Substitutions in a nanobody against MoaE

The target is the molybdenum cofactor biosynthesis protein MoaE from the SAR202 cluster: MGNPRIIITTEPLDTDSVTKLVKSTGNGSVVTFEGTTRDETNGRKVLRLEYEAYPEMAEKTFQQIFDEVWGRWELDNVAVAHRIGRLELGETSLLVAVAAPHRAEAFSITMYVVERIKEIVPIWKKEFFEDGSVWVGNAGSTPQNQTT

The starting nanobody, numbered sequentially along its chain, is: DVQLVESGGGLVNPGGSLRLSCAASGRSLSDLSTGWFRQAPGKEREFVVAIGYNGSTVDAVSLEGRFTISRDNAKNTVYLQINSLRPEDTAVYYCASRPFKRGLSLEDESYYDYWGQGTLVTVSS

Predicted structure:
Amino acid sequence: MGNPRIIITTEPLDTDSVTKLVKSTGNGSVVTFEGTTRDETNGRKVLRLEYEAYPEMAEKTFQQIFDEVWGRWELDNVAVAHRIGRLELGETSLLVAVAAPHRAEAFSITMYVVERIKEIVPIWKKEFFEDGSVWVGNAGSTPQNQTT
Amino acid sequence: DVQLVESGGGLVNPGGSLRLSCAASGRSLSDLSTGWFRQAPGKEREFVVAIGYNGSTVDAVSLEGRFTISRDNAKNTVYLQINSLRPEDTAVYYCASRPFKRGLSLEDESYYDYWGQGTLVTVSS
Repeated sequence: MGNPRIIITTEPLDTDSVTKLVKSTGNGSVVTFEGTTRDETNGRKVLRLEYEAYPEMAEKTFQQIFDEVWGRWELDNVAVAHRIGRLELGETSLLVAVAAPHRAEAFSITMYVVERIKEIVPIWKKEFFEDGSVWVGNAGSTPQNQTT
Repeated sequence: DVQLVESGGGLVNPGGSLRLSCAASGRSLSDLSTGWFRQAPGKEREFVVAIGYNGSTVDAVSLEGRFTISRDNAKNTVYLQINSLRPEDTAVYYCASRPFKRGLSLEDESYYDYWGQGTLVTVSS
């Protein structure tokens, strides 16, 4: 059910399988973006991360971004995968793959999709810091306040 | 093999509205993607709004949604509705069209094959 190019999963993301979803002989370029988890936020050490989503709303919002890409570039060779649940530091939380006829468009569309995901997709993360504190925010945001 | 003729330009007051027309011949606009561009004196031509061959639309974010495109397939005509006109909207407005070209931005004028001669819109200051 749903768009096979929109993947929300608790399993580790597979870059090759997501990239394969968009490849076609009509497109001469493919760009794949990996969003990975970092071990530091605002100078504080992150021990672990968790991602949560309301899957139906997240899927609708990803589809809205795909509709925007179609409206601007008349292209549907776009795929996205977001991992939810517990992630180890350095693991991939987000994949975006775009195939386009030429490299300039492939890069531009990839950047557009990544930025739009950060703006509107309702996936949030918890960052667990070594001092015992926990911060909760949108998947693309960082804590606004720093404390020792 | 496609001819585009713009009409509807003229002198208008600030805050007013204007509808431009782009009549096509030689090919059905339902098989093409069509856009509006404008060029103010001394400036580069810039993207305004476009409609894809399937009817999806895209507009320039900087124009704050004041420009709306529509297509009438029976008349083979594309329209540009301009609302809340400002002196900065004074420009020659061009209609342009192209065949479907997957992956090529509708905002990039270099991807358009057919161009009208333009119609002047002047907004009094």

All structures and outcomes here come from computational prediction and have not been tested experimentally.

The first trial is R98S+E107M. If these substitutions are made, the binder is predicted to bind far worse than the starting design, which remains the incumbent. Both residues lie in CDR3 and form salt bridges, R98 to the target's E74 and E107 to the target's R72, against which it also packs. Serine and methionine carry no charge, and the variant has no reliable docked position. Losing the ion pairs is a plausible cause, though we cannot apportion the damage between them.

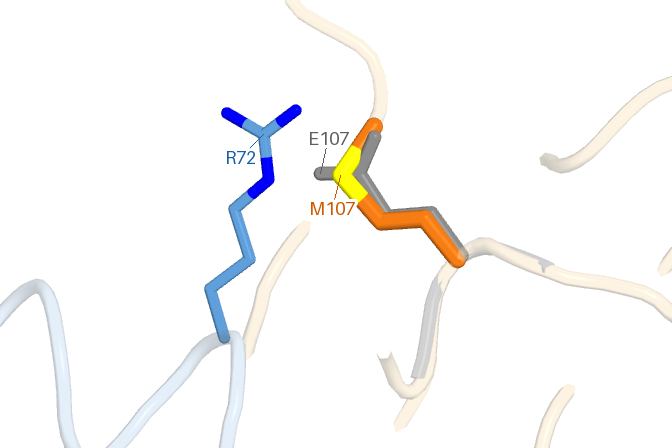
E107M beside target R72, overlaid on the earlier pose, with the old side chain gray, the new one orange and target residues blue. Throughout, dashed lines are the polar contacts of just the one model drawn; some don't hold up in repeat predictions, and the text doesn't count them.

Next is F100L, also in CDR3. Its predicted affinity is higher than the incumbent's. The phenylalanine lies against target W70 and E74, whereas the leucine keeps only the E74 contact. The binder's R102 also changes partners, giving up a hydrogen bond to the backbone of target G26 and its packing on L75 to rest on W70 and form a salt bridge with D76. My reading is that the smaller residue lets the arginine settle where both its aliphatic stem and its charge are useful. F100L is carried forward.

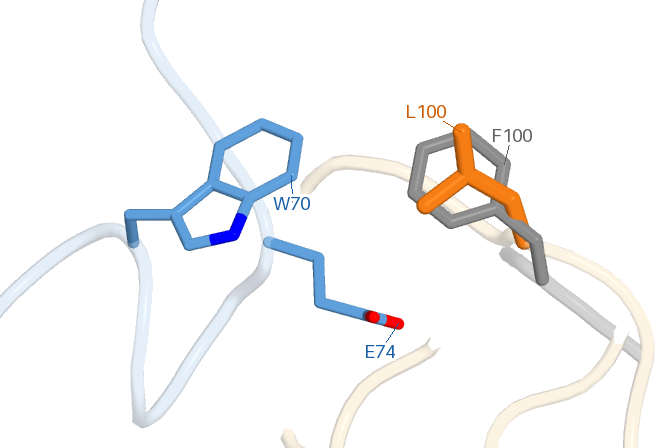
F100L with target W70 and E74.

G103F gives a large predicted loss of affinity. This CDR3 glycine makes a main-chain hydrogen bond with target W73, and with phenylalanine in its place no convincing complex emerges. Such a bond needs the two backbones close together, so a ring probably either crowds the target or denies the loop a conformation that glycine permits.

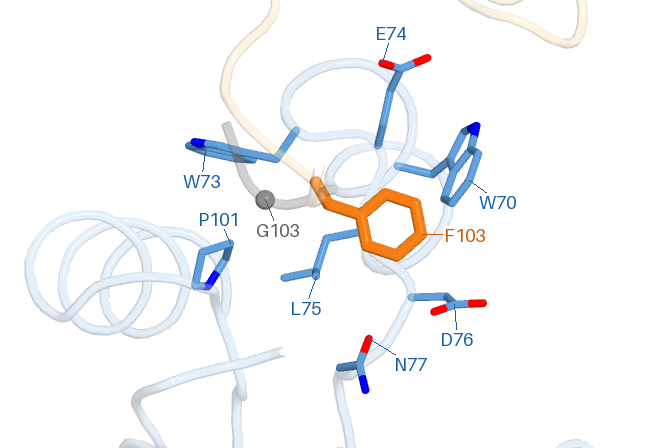
G103F overlaid on the earlier pose, near target W70, W73, E74, L75 and D76.

With S105Y, the binder is expected to rank far below the incumbent. The CDR3 serine only grazes target R72 and W73. Tyrosine could in principle stack against either, but the model cannot place the variant with confidence. A light contact need not mean spare room, and I suspect the ring is too large for this stretch of the loop.

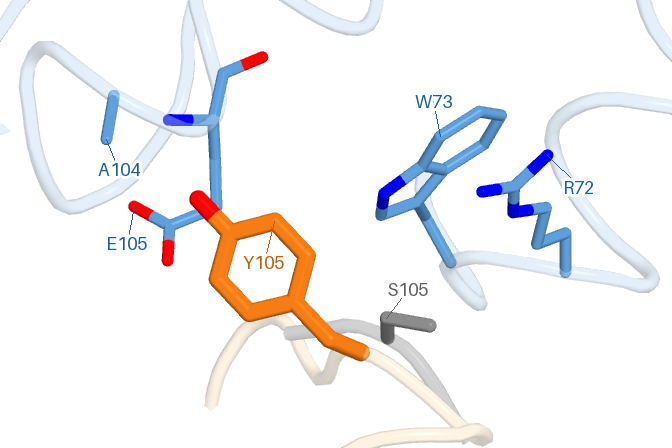
S105Y overlaid on the earlier pose, with target R72, W73, A104 and E105.

If we make Y53W+V58W in CDR2, the binder is predicted to bind better. Position 53 keeps its backbone hydrogen bond to target E74 but loses the packing that tyrosine has on W70. At 58, valine merely brushes target G71, while tryptophan spreads across E68, G71 and R72. A helical glycine leaves a shallow spot that suits a flat ring, with the neighboring side-chain stems to lean on. The contacts point to W58 as the source of the gain, although the pair is not separated here. Both substitutions enter the incumbent.

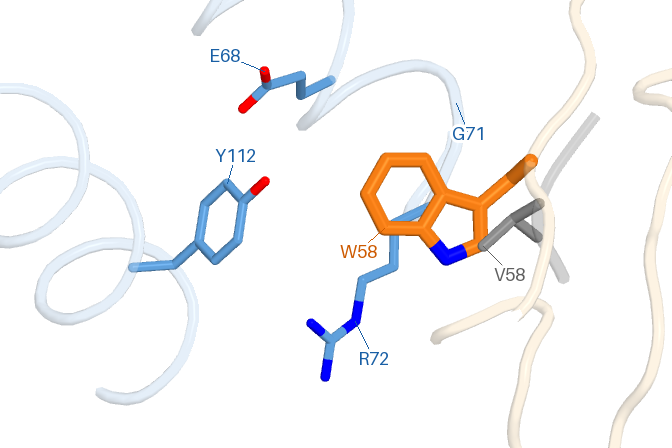
V58W with target E68, G71, R72 and Y112.

For L104F, the computed affinity is much lower than the incumbent's. The CDR3 leucine packs against target E105, presumably on the nonpolar part of its side chain. Phenylalanine is just as much a hydrophobic residue, yet it yields no dependable binding mode. It is larger and flatter, which suggests that fit matters more here than added nonpolar surface.

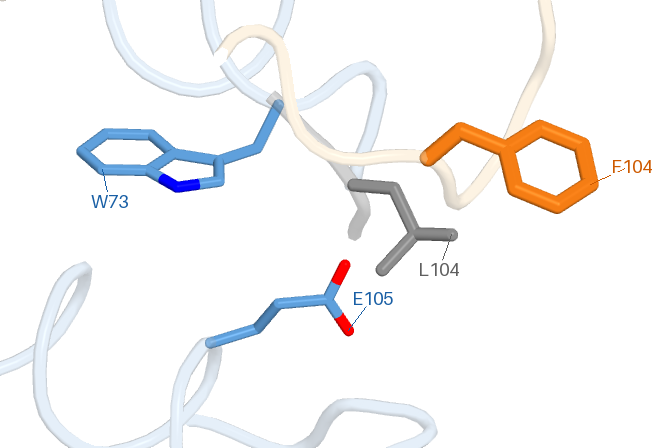
L104F with target W73 and E105.

W58N brings a large predicted drop in affinity. It replaces the indole covering target E68, G71 and R72 with a small polar amide, and the docking becomes uncertain. That supports a role for W58, but lost packing may not be the whole explanation, since valine holds a pose in earlier designs with very little contact. Asparagine may also be too polar for the spot, or less comfortable in the binder's own strand.

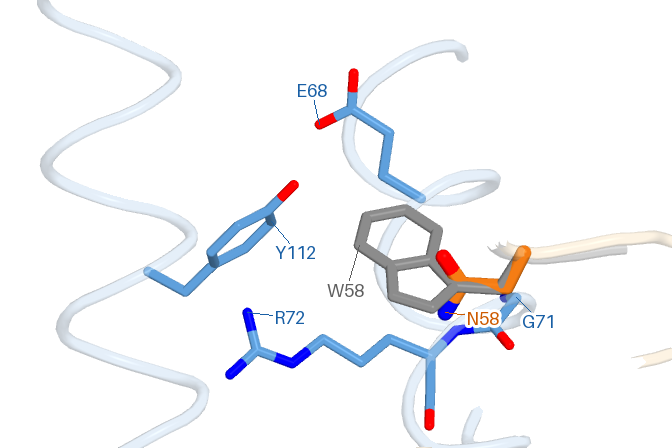
W58N overlaid on the earlier pose, with target E68, G71, R72 and Y112.

With W58N+Y111R, the binder is likewise predicted to rank far below the incumbent. Besides removing the indole, this changes the CDR3 tyrosine that hydrogen-bonds to target E105. Arginine might pair with that glutamate, but there is no trustworthy pose in which to look for it. Since W58N does comparable harm alone, we learn only that Y111R does not rescue it.

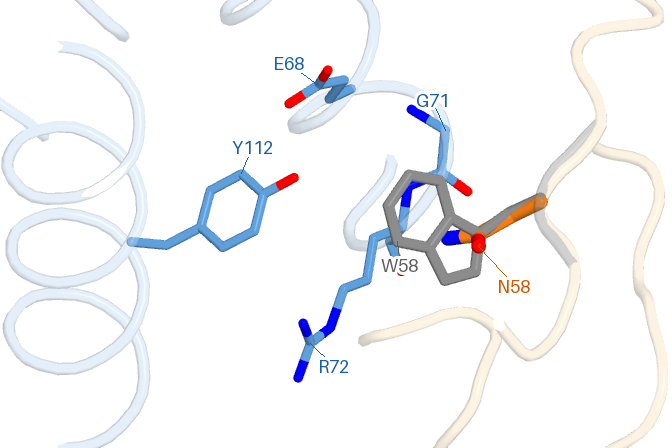
The W58N substitution of W58N+Y111R, overlaid on the earlier pose near target E68, G71, R72 and Y112.

If L104I is made, the binder is expected to bind far worse. Isoleucine has the same volume as the leucine lying on target E105, but the model finds no settled arrangement for the complex. The contacts alone do not explain so large an effect. Branching at the beta carbon may disturb the backbone beside the binder's G103. Taken with L104F, this suggests a requirement for leucine's particular shape.

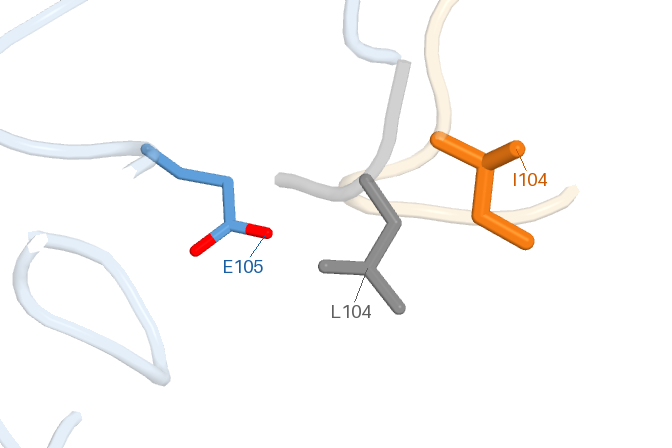
L104I with target E105.

The modelled affinity of N54T+E107T is far below that of the incumbent. N54, in CDR2, both packs against target W70 and hydrogen-bonds to it, while E107 pairs with target R72. Threonine has less reach than either and lacks the glutamate's charge, and no well-defined complex results. Either substitution could be responsible.

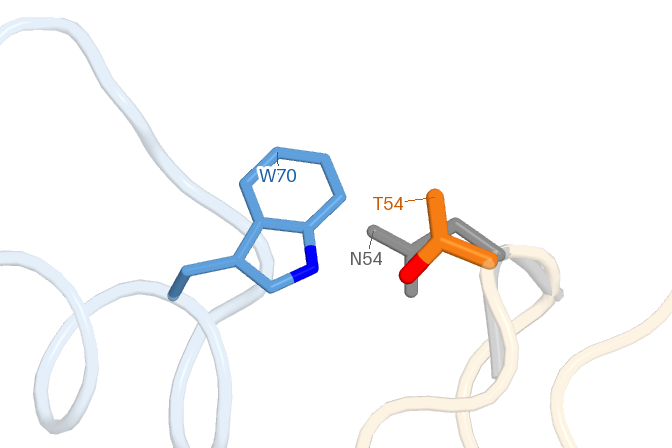
N54T overlaid on the earlier pose, beside target W70.

S33T gives a steep predicted loss. This CDR1 serine hydrogen-bonds to target E74, and although threonine keeps the hydroxyl, the variant cannot be docked reliably. The binder's Y53, now W53, and its R98 and L100 all converge on the same glutamate, so I infer that even an extra methyl group crowds the site or turns the hydroxyl away.

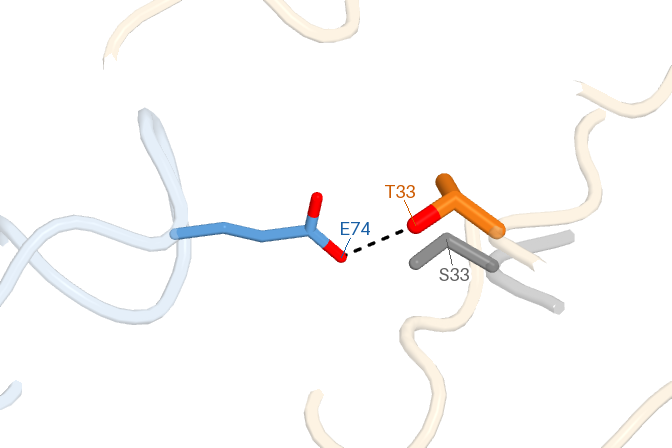
S33T with target E74.

With E107W, the binder is predicted to rank well beneath the incumbent, by a wide margin. The glutamate's salt bridge to target R72 is traded for a ring that could in principle stack on the arginine, but no credible pose appears. This is the same outcome as for the pairs containing E107M and E107T, now from a lone substitution. All three remove the negative charge, which is the simplest shared explanation, though tryptophan's bulk could also contribute.

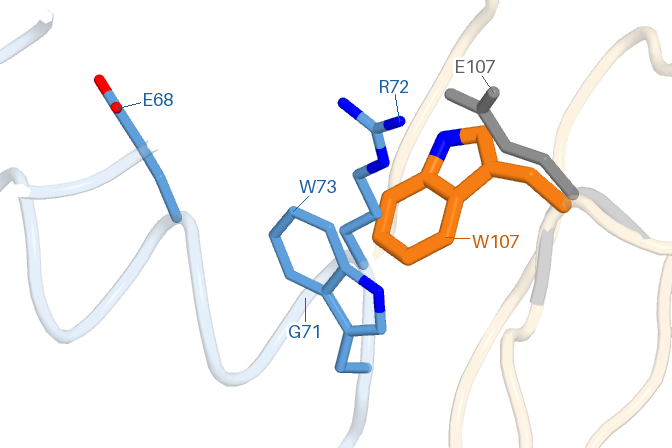
E107W overlaid on the earlier pose, with target E68, G71, R72 and W73.

If S56R+R102T is made, predicted binding is much weaker. In the incumbent, S56 of CDR2 hydrogen-bonds to target W70, and R102 of CDR3 lies on the same tryptophan while pairing with D76. Arginine is a bulky replacement for the serine, and threonine is too short and uncharged to do the work of R102. The variant's placement is uncertain, and with two partners of W70 altered together, neither can be singled out.

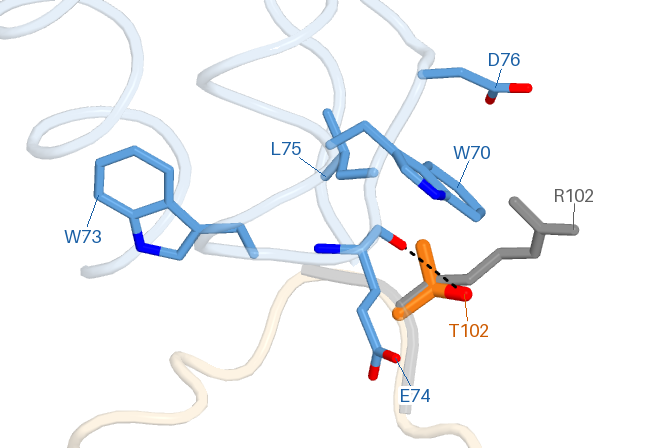
R102T with target W70, W73, E74, L75 and D76.

For W53Y+Y111N, the predicted affinity is higher than the incumbent's. Position 53 returns to tyrosine and keeps its backbone hydrogen bond to target E74. N111 loses the tyrosine's hydrogen bond to target E105 and makes no persistent contact in its place. The contacts do not account for the improvement, and I cannot assign it to either substitution. It does show that the design can do without both W53 and the bond from Y111. The pair is carried forward.

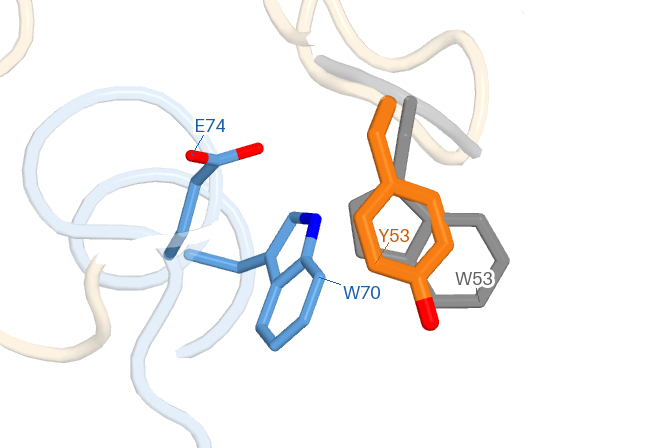
W53Y with target W70 and E74.

G52A+N54V leads to a large predicted loss of affinity. In CDR2, G52 just touches target E74, and N54 both packs on W70 and hydrogen-bonds to it. Alanine adds a methyl near the crowded glutamate, valine has no polar group to offer, and the model no longer settles on a pose. Both variants that put a beta-branched residue at 54 fare badly, but each carries a second substitution, so the case for asparagine is only suggestive.

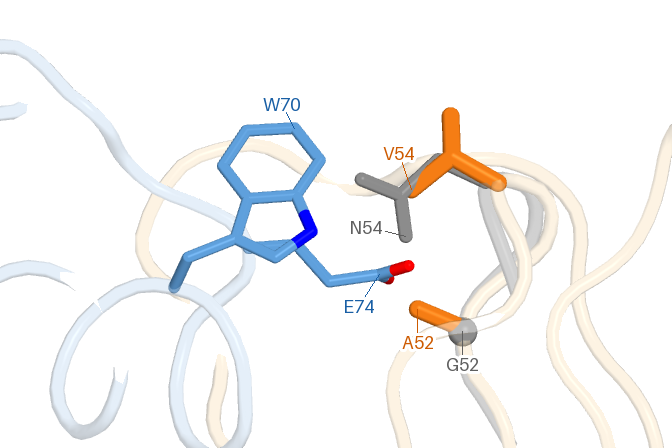
G52A and N54V overlaid on the earlier pose, with target W70 and E74.

With R98Y+L104N, the binder is expected to rank far below the incumbent. Tyrosine cannot reproduce the salt bridge from R98 to target E74, and asparagine puts a polar amide where leucine rests on target E105. No confident docking remains. The result fits the earlier sensitivity of position 104, while the role of R98 is still inferred, as it is only ever changed in pairs.

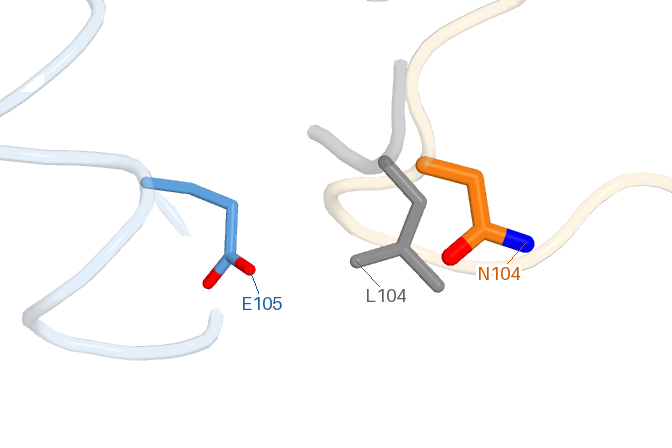
L104N overlaid on the earlier pose, beside target E105.

The best design overall carries F100L+V58W+Y111N, with position 53 back at its original tyrosine. It is predicted to bind far better than the start, with moderate confidence in the modelled interface.

Its sequence is: DVQLVESGGGLVNPGGSLRLSCAASGRSLSDLSTGWFRQAPGKEREFVVAIGYNGSTWDAVSLEGRFTISRDNAKNTVYLQINSLRPEDTAVYYCASRPLKRGLSLEDESNYDYWGQGTLVTVSS

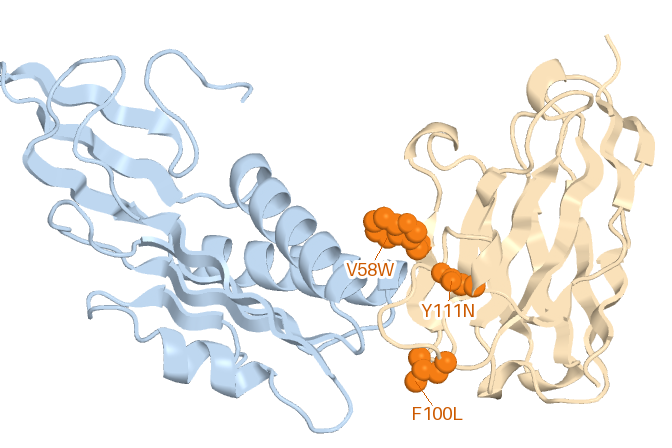
The final complex, with the target pale blue, the binder pale orange and side chains that differ from the start as orange spheres.

The predictions favor a binder that closely fits the end of the target helix bearing W70 to W73 and the loop that follows. Target E74 is the hub, taking a small hydroxyl from S33, a positive charge from R98, a backbone hydrogen bond involving Y53, and packing from L100 and L106. Target W70 is met by the short polar N54 and S56 and by the long R102, which also reaches D76. The binder's G103 and L106 pair their main chains with target W73 and R72, and leucine is preferred at 104, against target E105.

The place that appears to welcome bulk is binder position 58, where a broad aromatic ring covers target E68, G71 and R72. At 100, leucine is favored over phenylalanine, while the hydrogen bond from 111 is dispensable. Glutamate remains the safest choice at 107, although its salt bridge is not among the final design's contacts. The predictions argue against rings at 103, 104, 105 and 107, beta-branching at 33 and 104, asparagine at 58 and, less certainly, removing the charges at 98 and 102 or the amide at 54.